# Design review: a minibinder for an Algoriphagus DUF4440 protein

The target is a DUF4440 domain-containing protein from the bacterium Algoriphagus, and the binder is a 64-residue minibinder.

Target sequence: MKQCIRNLILGFTLLLGIATQQSNAQLSEEQYKVLSSMYDGTSVELFEYTIEAKLWSKFLNSKDLDFYKIATCYFFDDDFMIASQEVEAKLWGARSKRLEKKKLPDAIELIESYELASVRITEPVIVGKYAFVFQEAEDNQFLFILIKEDNIWSWQCYLQLYQEPFVDPSIR

Starting binder, the first template: MKLDLTLEQVVAILDILEEQERYDAEHGPPTPAQPEFEVYVAPEARKKAMKILRKMYEELKAQQ

Modelled complex:
């Protein structure tokens, strides 16, 4: 009895240890700095898990359709184009990660319900001095772009994304 | 990298940025949690962009 219980406790402890190690997929300190900068001074009801970034593929594939928005938001920096090309690779297959309230500004409330949260985000993608955060707010999708200057993140712009068919609308 | 913009495109982008500047003066800038625009450039970034775009305007105008 006692030996069987000891073995079960050891097995359970090992499983918890393994699960803890495998569930340590969490945002980096730098990613939390990006989010803290983005929402600095802002009250927001944020979904507690990051969402998958399938929406951002439109940013890369809609160059001709979104040229006006991209040109307005474009930072006139050669490194921006390089960074934007790497975003898809870093987010492809990225799994949902739980956000930690203690690493976020006090004004951010983490909401358990996907449907009740007013804002949902992807994990920040950091490439060089740029960071990219896709945000879903109500039924709208946005890409936020941040830049790191003098060791401080600040958001530069956002642009609204939209889903369009792959078919040229001028021909149909 | 450098965008190949036409004069008309430069003017259109400047008009957008100037409208955002007027909006912010009247209402304060929108928050990231409640975006109000289809595209919005943060005030300090906007100042830098407008300086560049005004220089591009003068260069393209001079080519006419």
């Amino acid at each position: 009895m006692k030996q069987c219980i000891r073995n079960l406790i050891l097995g359970f402890t090992l499983l918890l240890g393994i699960a803890t190690q495998q569930s340590n997929a969490q945002l980096s300190e730098e990613q939390y700095k990006v989010l803290s900068s983005m929402y600095d001074g802002t009250s927001v009801e944020l979904f507690e898990y990051t969402i998958e970034a399938k929406l951002w593929s439109k940013f890369l594939n809609s160059k001709d359709l979104d040229f006006y928005k991209i040109a307005t938001c474009y930072f006139f920096d050669d490194d921006f184009m390089i960074a934007s090309q790497e975003v898809e690779a870093k987010l492809w297959g990225a799994r949902s990660k739980r956000l930690e309230k203690k690493k976020l500004p006090d004004a951010i409330e983490l909401i358990e319900s996907y449907e009740l949260a007013s804002v949902r985000i992807t994990e920040p993608v950091i490439v060089g001095k740029y960071a990219f955060v896709f945000q879903e707010a109500e039924d709208n999708q946005f890409l936020f772009i941040l830049i790191k200057e003098d060791n401080i993140w600040s958001w530069q712009c956002y642009l609204q994304l939209y889903q369009e068919p792959f078919v040229d609308p001028s021909i149909r | 990298m450098k965008l190949d913009l036409t004069l008309e495109q430069v003017v259109a982008i400047l008009d957008i940025l100037e409208e955002q500047e007027r909006y912010d003066a009247e209402h304060g800038p929108p928050t990231p949690a409640q975006p109000e625009f289809e595209v919005y450039v943060a005030p300090e970034a906007r100042k830098k962009a407008m300086k560049i775009l005004r220089k591009m305007y003068e260069e393209l105008k001079a080519q006419q």

Structures and outcomes alike are computed: each mutation's effect is inferred from how a structure prediction model rates the interface, and nothing here has been measured.

The target site combines a helical stretch (Phe67 to Cys73), the loop after it (Tyr74 to Phe76) and a strand (Trp155 to Gln160), with Tyr39, Val44, Phe142 and Phe144 alongside. It is largely aromatic and hydrophobic, with charges at Lys69 and Glu149. In the starting binder, helix 1 lies on the helical stretch, the loop from Pro32 to Glu38 crosses the aromatic patch, the strand from Val39 to Val41 pairs with the target strand, and helix 2 runs near Phe75 and Phe76.

Each trial changes the current template. A variant predicted to be better becomes the next template; otherwise the template stands.

## The N-terminal loop and helix 2

Trial 1 is L3Q/L53E/M56A, one mutation in the N-terminal loop and two in helix 2. The set is predicted to outperform the template. Leu3 had packed on the target's Ala71 and Tyr74, Leu53 on Phe76, and Met56 only grazed Phe76. The replacements make no steady contact, so the contacts don't explain the gain; perhaps polar or small residues simply suit this rim better. All three mutations carry forward, with credit shared.

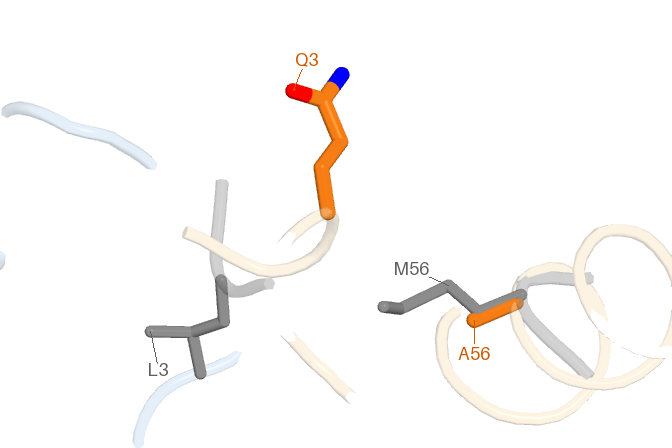
L3Q and M56A with the old binder laid onto the new pose, old side chains gray and new ones orange; no target residue (blue elsewhere) is close enough to be drawn. Each close-up shows one of several predicted models, with close polar atoms joined by dashes; a bond that most other predictions lack is treated as absent in the text.

Trial 2 is E38A/K48E/I52T. The binder with these mutations is predicted to underperform the template. Glu38, just before the binder strand, packs on the target's Lys69; Ala38 keeps only the backbone pairing with Gln160. Lys48 lightly touches Phe75 and Glu149, and Glu48 touches neither. Residue 52 shifts from Phe75 to Tyr74. A likely reason is lost charge matching, since Glu38 and Lys48 each sit near an opposite charge.

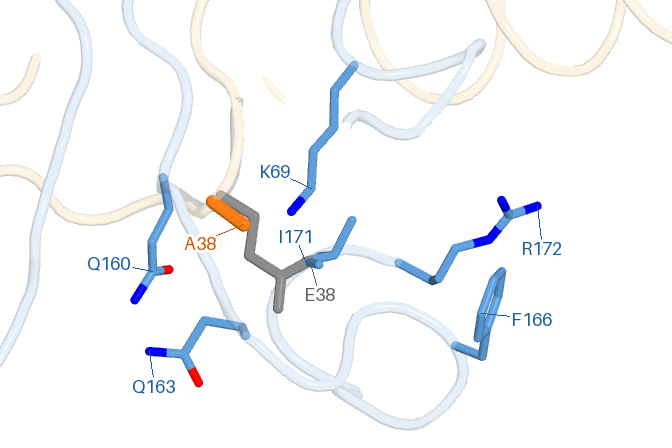
E38A, near the target's Lys69 and Gln160.

## Helix 1 over Ala71 and Thr72

Trial 3 is K2F/I13M/V41S. With the template as baseline, this set is predicted to lower affinity by a large margin. In the template, Ile13 on helix 1 packs on the target's Ala71 and Thr72, Val41 on the strand packs on Thr72, Phe75 and Cys157, and Lys2 grazes Tyr74. The model cannot place the variant reliably, so its contacts cannot be read. Polar Ser41 in a hydrophobic spot may contribute.

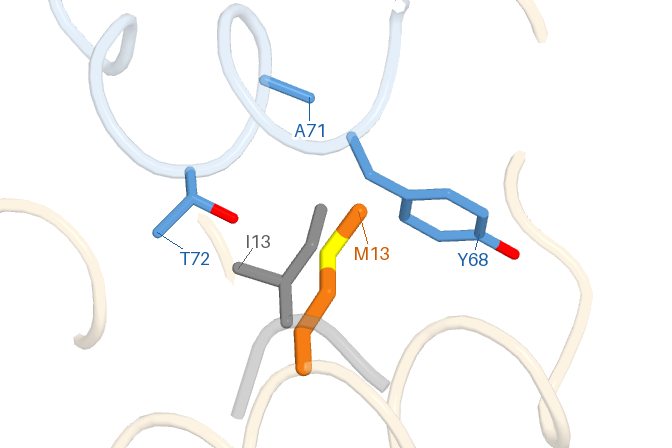
I13M laid onto the earlier design's pose, near the target's Tyr68, Ala71 and Thr72.

Trial 4 is I13P/A42N/K48N, and this variant is predicted to bind the target much worse. Pro13 swaps Ala71 and Thr72 for Tyr68. Asn42, after the strand, keeps all of Ala42's contacts with Trp155 and Gln156, while Asn48 loses the light touches on Phe75 and Glu149. Elsewhere, the binder's Gln9 loses Tyr68 and its Ala45 loses Gln156. Proline tends to disrupt helices, which may explain much of the drop.

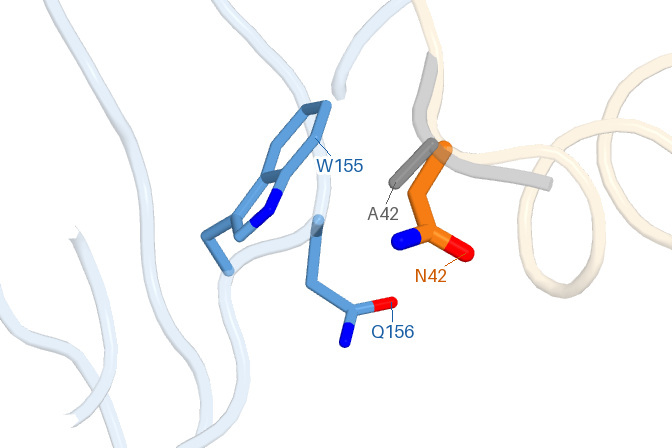
A42N beside the target's Trp155 and Gln156.

## Helix 2 and the binder strand

Trial 5 is A49L/E53L, both on helix 2. The pair is predicted to underperform the template. Ala49 packs on the target's Phe75, whereas Leu49 only brushes Phe75 and Thr72. Residue 53 has no steady contact before or after. The inference is that extra hydrophobic bulk at 49 finds no firm packing.

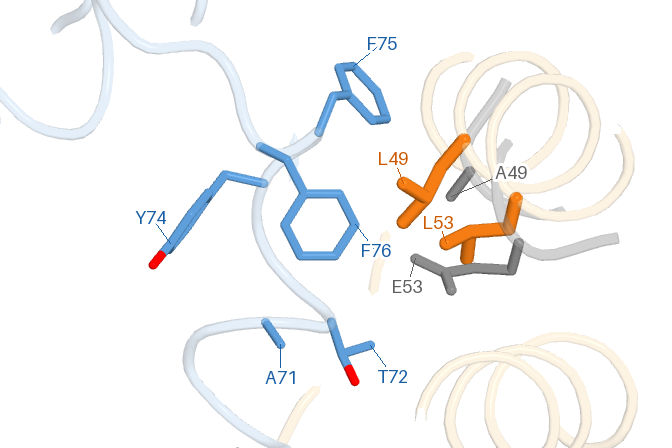
A49L and E53L near the target's Thr72, Tyr74, Phe75 and Phe76.

Trial 6 is I16W/Y40F. The binder with this pair is predicted to fall far short of the template. Phe40 keeps Tyr40's packing on the target's Trp155 and Tyr158 and its backbone pairing with Tyr158. Trp16, on helix 1, loses Ile16's light touch on Thr72. Around them, Gln9 loses Tyr68, Ile13 loses Ala71 and Val39 loses Thr72, while Glu38 gains packing on Gln160. Tryptophan may be too large for its place on helix 1.

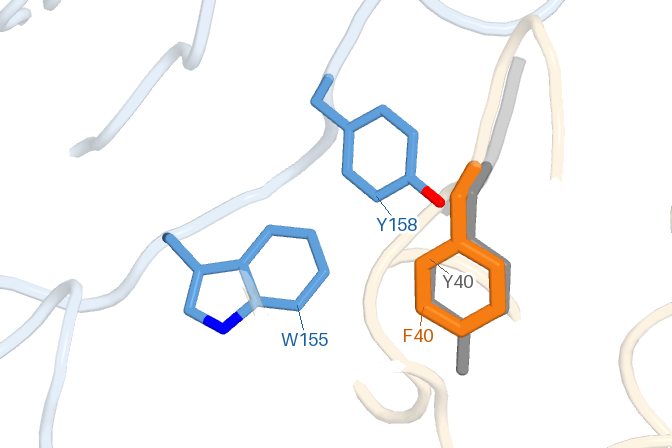
Y40F beside the target's Trp155 and Tyr158.

## The proline loop and the aromatic patch

Trial 7 is P32Y/A33Y/P35M. With the template as baseline, this set is predicted to lower affinity greatly. Pro32 packs on the target's Tyr39, Phe144 and Trp155, and its backbone hydrogen-bonds to Gln135; Tyr32 loses Trp155 and that bond, though it reaches Thr42 and Val44. Tyr33 gives up Ala33's packing on Val44, and Met35 trades Tyr158 for Asn140 while keeping Phe142. The backbone bonds from Glu36 and Phe37 to Tyr158 also vanish. The added bulk probably displaces the loop.

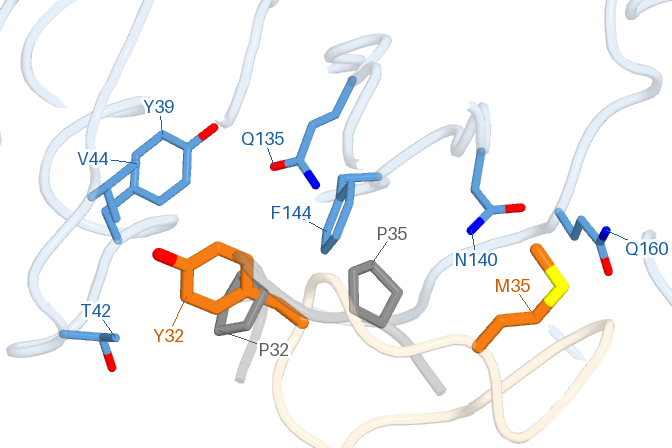
P32Y and P35M near the target's Tyr39, Phe144 and Asn140.

Trial 8 is I13L/E36A, and this variant is predicted to bind the target worse. Leu13 holds Thr72 but loses Ala71, and Gln9 loses Tyr68. Ala36 keeps the backbone bond to Tyr158, which does not depend on the glutamate side chain. Leucine's different shape may fit less well at 13.

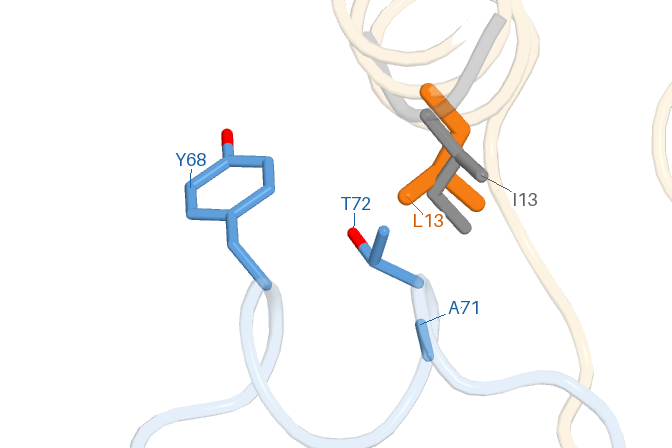
I13L over the target's Tyr68, Ala71 and Thr72.

## Both helices around Thr72 and Phe75

Trial 9 is K2L/A45G/K48R. The set is predicted to underperform the template. Leu2 gains packing on the target's Phe76, and Arg48 gains packing on Phe75, a salt bridge with Glu149 and a hydrogen bond to Gln156. Gly45 loses Ala45's packing on Phe75 and Gln156, keeping only a backbone bond to Gln156. Contacts rise overall, so they don't explain the result; glycine may loosen helix 2.

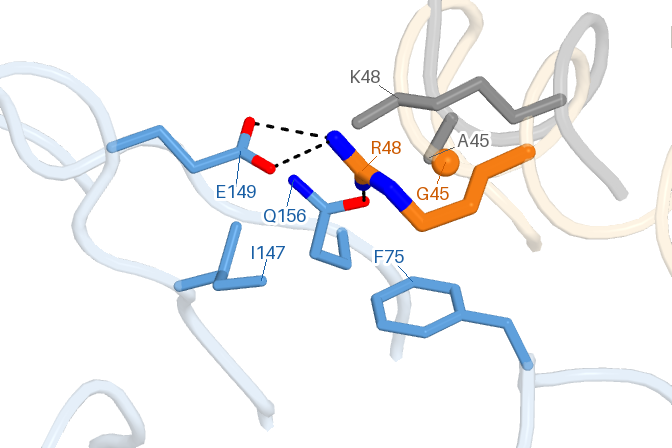
K48R and A45G near the target's Phe75, Glu149 and Gln156.

Trial 10 is K2M/I13V/L17V. The binder with these mutations is predicted to underperform the template badly. Val13 still packs on Ala71 and Thr72, but Val17 loses Leu17's packing on Thr72, and Met2 loses a slight touch on Tyr74. Valine at 17 is probably too short.

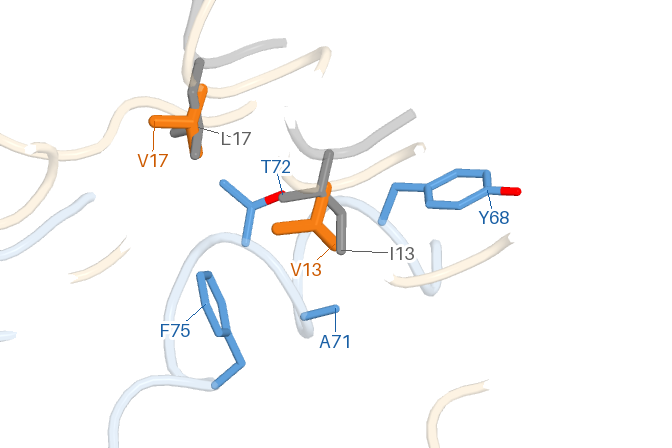
I13V and L17V near the target's Ala71 and Thr72.

Trial 11 is I16A/A33I. With the template as baseline, this pair is predicted to lower affinity sharply. Ile33 packs on the target's Thr42 and Val119 as well as Val44. On helix 1, however, Ala16 loses its touch on Thr72, Gln9 loses Tyr68 and Ile13 loses Ala71; Glu53 gains packing on Tyr74. Alanine may leave helix 1 underfilled.

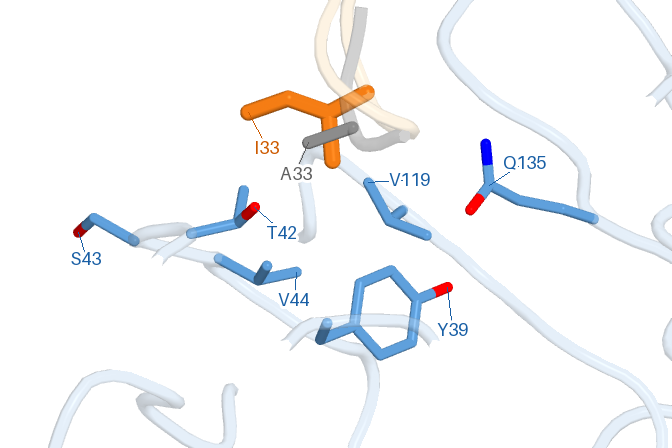
A33I near the target's Thr42, Val44 and Val119.

Trial 12 is L5E/L17I/E36L, and this variant is predicted to bind the target far worse. Glu5 loses Leu5's packing on the target's Phe67, and Ile17 loses Thr72. Leu36 keeps the backbone bond to Tyr158, and Glu38 gains a hydrogen bond to Gln163. A charged side chain is a poor match for Phe67, a plausible part of the loss.

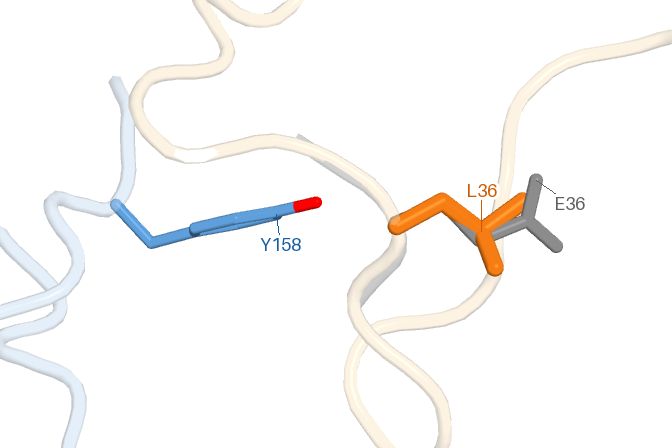
E36L beside the target's Tyr158.

Trial 13 is L17Y/A49R, one mutation on each helix. The pair is predicted to outperform the template. Tyr17 keeps the packing on Thr72 and its side chain adds a hydrogen bond to Thr72's backbone. Arg49 gives up Phe75 but hydrogen-bonds through its side chain to the backbone of Thr72, Cys73 and Tyr74, and packs on Cys73. Ile13 and Ile16 gain Tyr68, and Ile16 now packs on Thr72; Gln9 loses Tyr68 and Val39 loses Thr72. The new polar reach to exposed backbone likely helps. Both mutations carry forward, with credit shared.

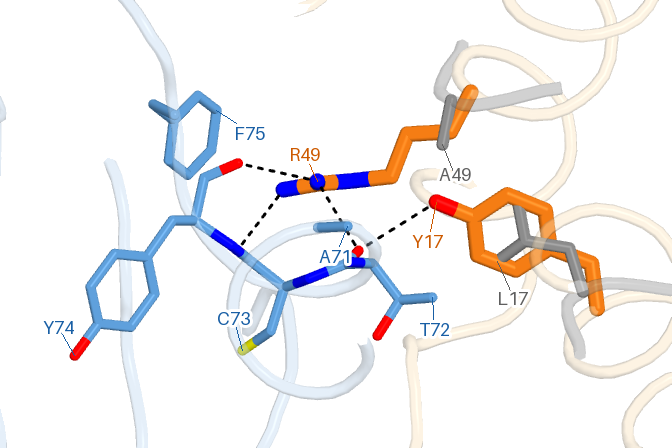
A49R and L17Y near the target's Thr72, Cys73 and Tyr74.

## Arg49 and its neighbors

Trial 14 is P35G/R49V. The binder with this pair is predicted to do far worse than the template. Gly35 barely reaches the target's Phe142 and loses Tyr158. Val49 packs on Tyr74 but cannot make arginine's side-chain hydrogen bonds. Ala12 and Ile13 lose Tyr68, and Ile13 also loses Thr72, despite new packing by Leu5 on Phe76, Val39 on Thr72 and Ile52 on Tyr74. Losing those hydrogen bonds is a likely factor.

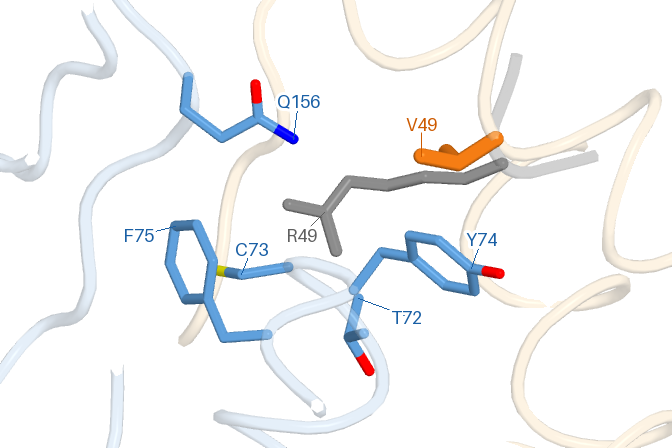
R49V near the target's Thr72, Cys73 and Tyr74.

Trial 15 is I13L/E44K/K48R. With the template as baseline, this set is predicted to lower affinity. Leu13 keeps Ala71 and Thr72 but loses Tyr68. Residue 44 has no steady contact either way, Arg48 gains a salt bridge with Glu149, and Val39 gains Thr72. The loss at 13 may outweigh these gains, though the contacts leave this unsettled.

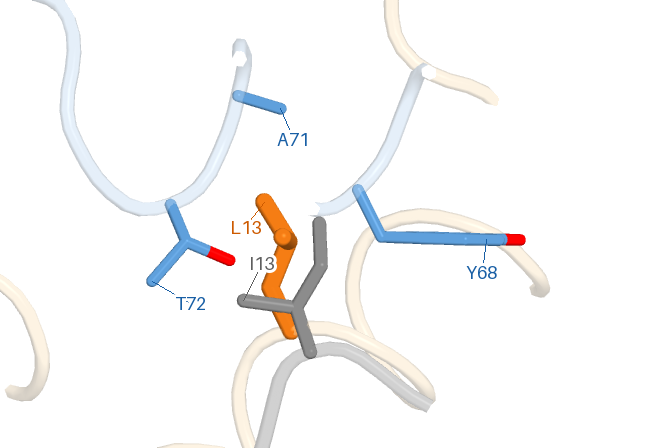
I13L near the target's Tyr68, Ala71 and Thr72.

## The strand, the loop and their anchors

Trial 16 is I16V/F37L/V41L, and this variant is predicted to bind the target worse. Val16 and Leu41 keep their predecessors' contacts: Tyr68 and Thr72 for the first, Thr72 and Cys157 for the second. Leu37 only brushes Tyr158 and Phe142, losing Phe37's packing on Tyr158 and its backbone bond there. Ile13 loses Tyr68, and Arg49 loses Cys73 and its bond to Thr72; Pro32 gains Met38 and Val39 gains Thr72. Losing the aromatic ring at 37 may matter most.

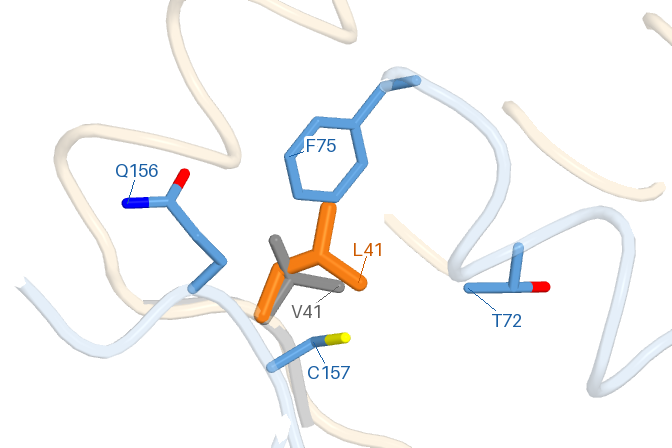
V41L near the target's Thr72 and Cys157.

Trial 17 is A12G/E38D/V41E. The set is predicted to underperform the template by a wide margin. Gly12 loses Tyr68, Glu41 loses Thr72 but keeps Cys157, and Asp38 loses the salt bridge with Lys69 while keeping the backbone pairing with Gln160. Arg49 drops its contacts with Cys73 and Tyr74. Aspartate has the right charge but is probably too short.

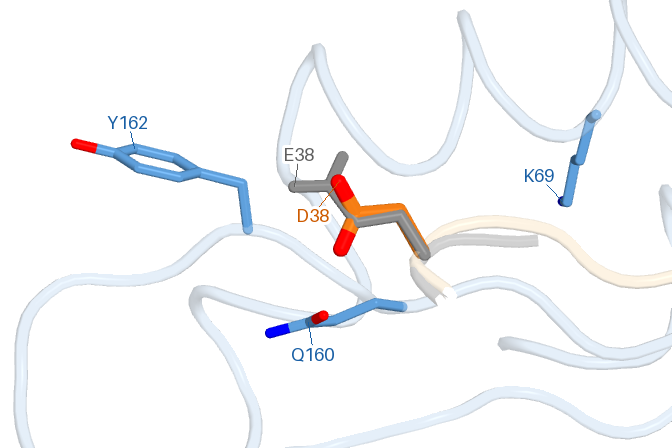
E38D near the target's Lys69 and Gln160.

Trial 18 is P32Q/R49E. The binder with this pair is predicted to underperform the template. Gln32 keeps most of proline's contacts and adds side-chain hydrogen bonds to Thr42 and to Met38's backbone. Glu49 loses all of arginine's hydrogen bonds and packs on Tyr74 instead. Ile13 and Ile16 lose Tyr68, Glu38 loses Lys69, and Gln9 gains Tyr68. The loss at 49 likely outweighs the gains at 32.

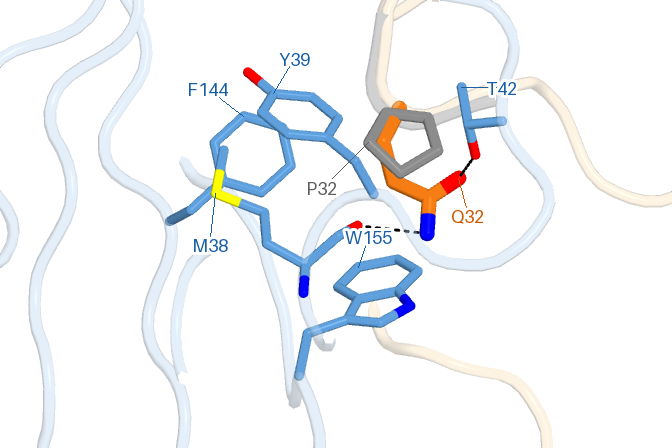
P32Q near the target's Met38, Tyr39, Thr42 and Trp155.

## The resulting design

The overall best is the trial 13 design, which carries L3Q/L17Y/A49R/L53E/M56A and is predicted to be far better than the start.

Final binder: MKQDLTLEQVVAILDIYEEQERYDAEHGPPTPAQPEFEVYVAPEARKKRMKIERKAYEELKAQQ

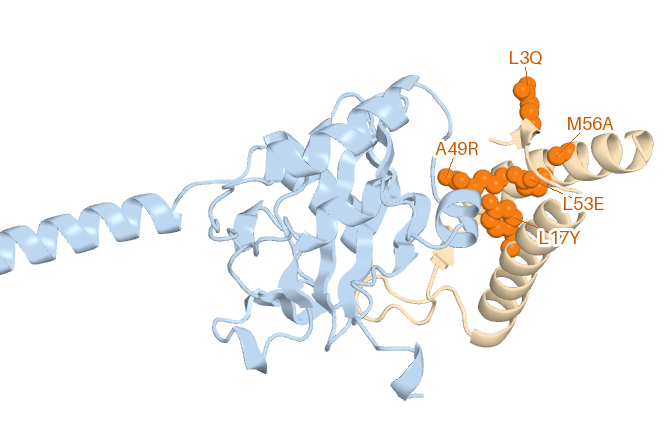
The whole final complex, target pale blue and binder pale orange, with side chains that differ from the start as orange spheres.

## What this target wants from a binder

Every trial combined mutations, so these are leanings of the predictions, not isolated effects. On helix 1, they favor isoleucine at 13 and 16 against Tyr68, Ala71 and Thr72; every replacement tried there sits in a losing set. Position 17 favors tyrosine, which packs on Thr72 and bonds to its backbone, over short branched residues. Position 49 favors arginine, reaching the backbone of Thr72 to Tyr74; leucine, valine and glutamate all appear in weaker sets.

In the loop, the predictions favor keeping Pro32, Ala33, Pro35 and Phe37 against the aromatic patch, and Glu38 at full length opposite Lys69. On the strand, Val41 suits the hydrophobic ground by Thr72 and Cys157, and serine or glutamate there looks risky. Leu5 is best left hydrophobic against Phe67.

Positions 3, 53 and 56 accept polar or small residues together. Position 48 stays open: arginine gains contacts with Glu149, yet both sets containing it lose. What to avoid is proline or glycine in the helices, bulk in the proline loop, and trusting a longer contact list alone.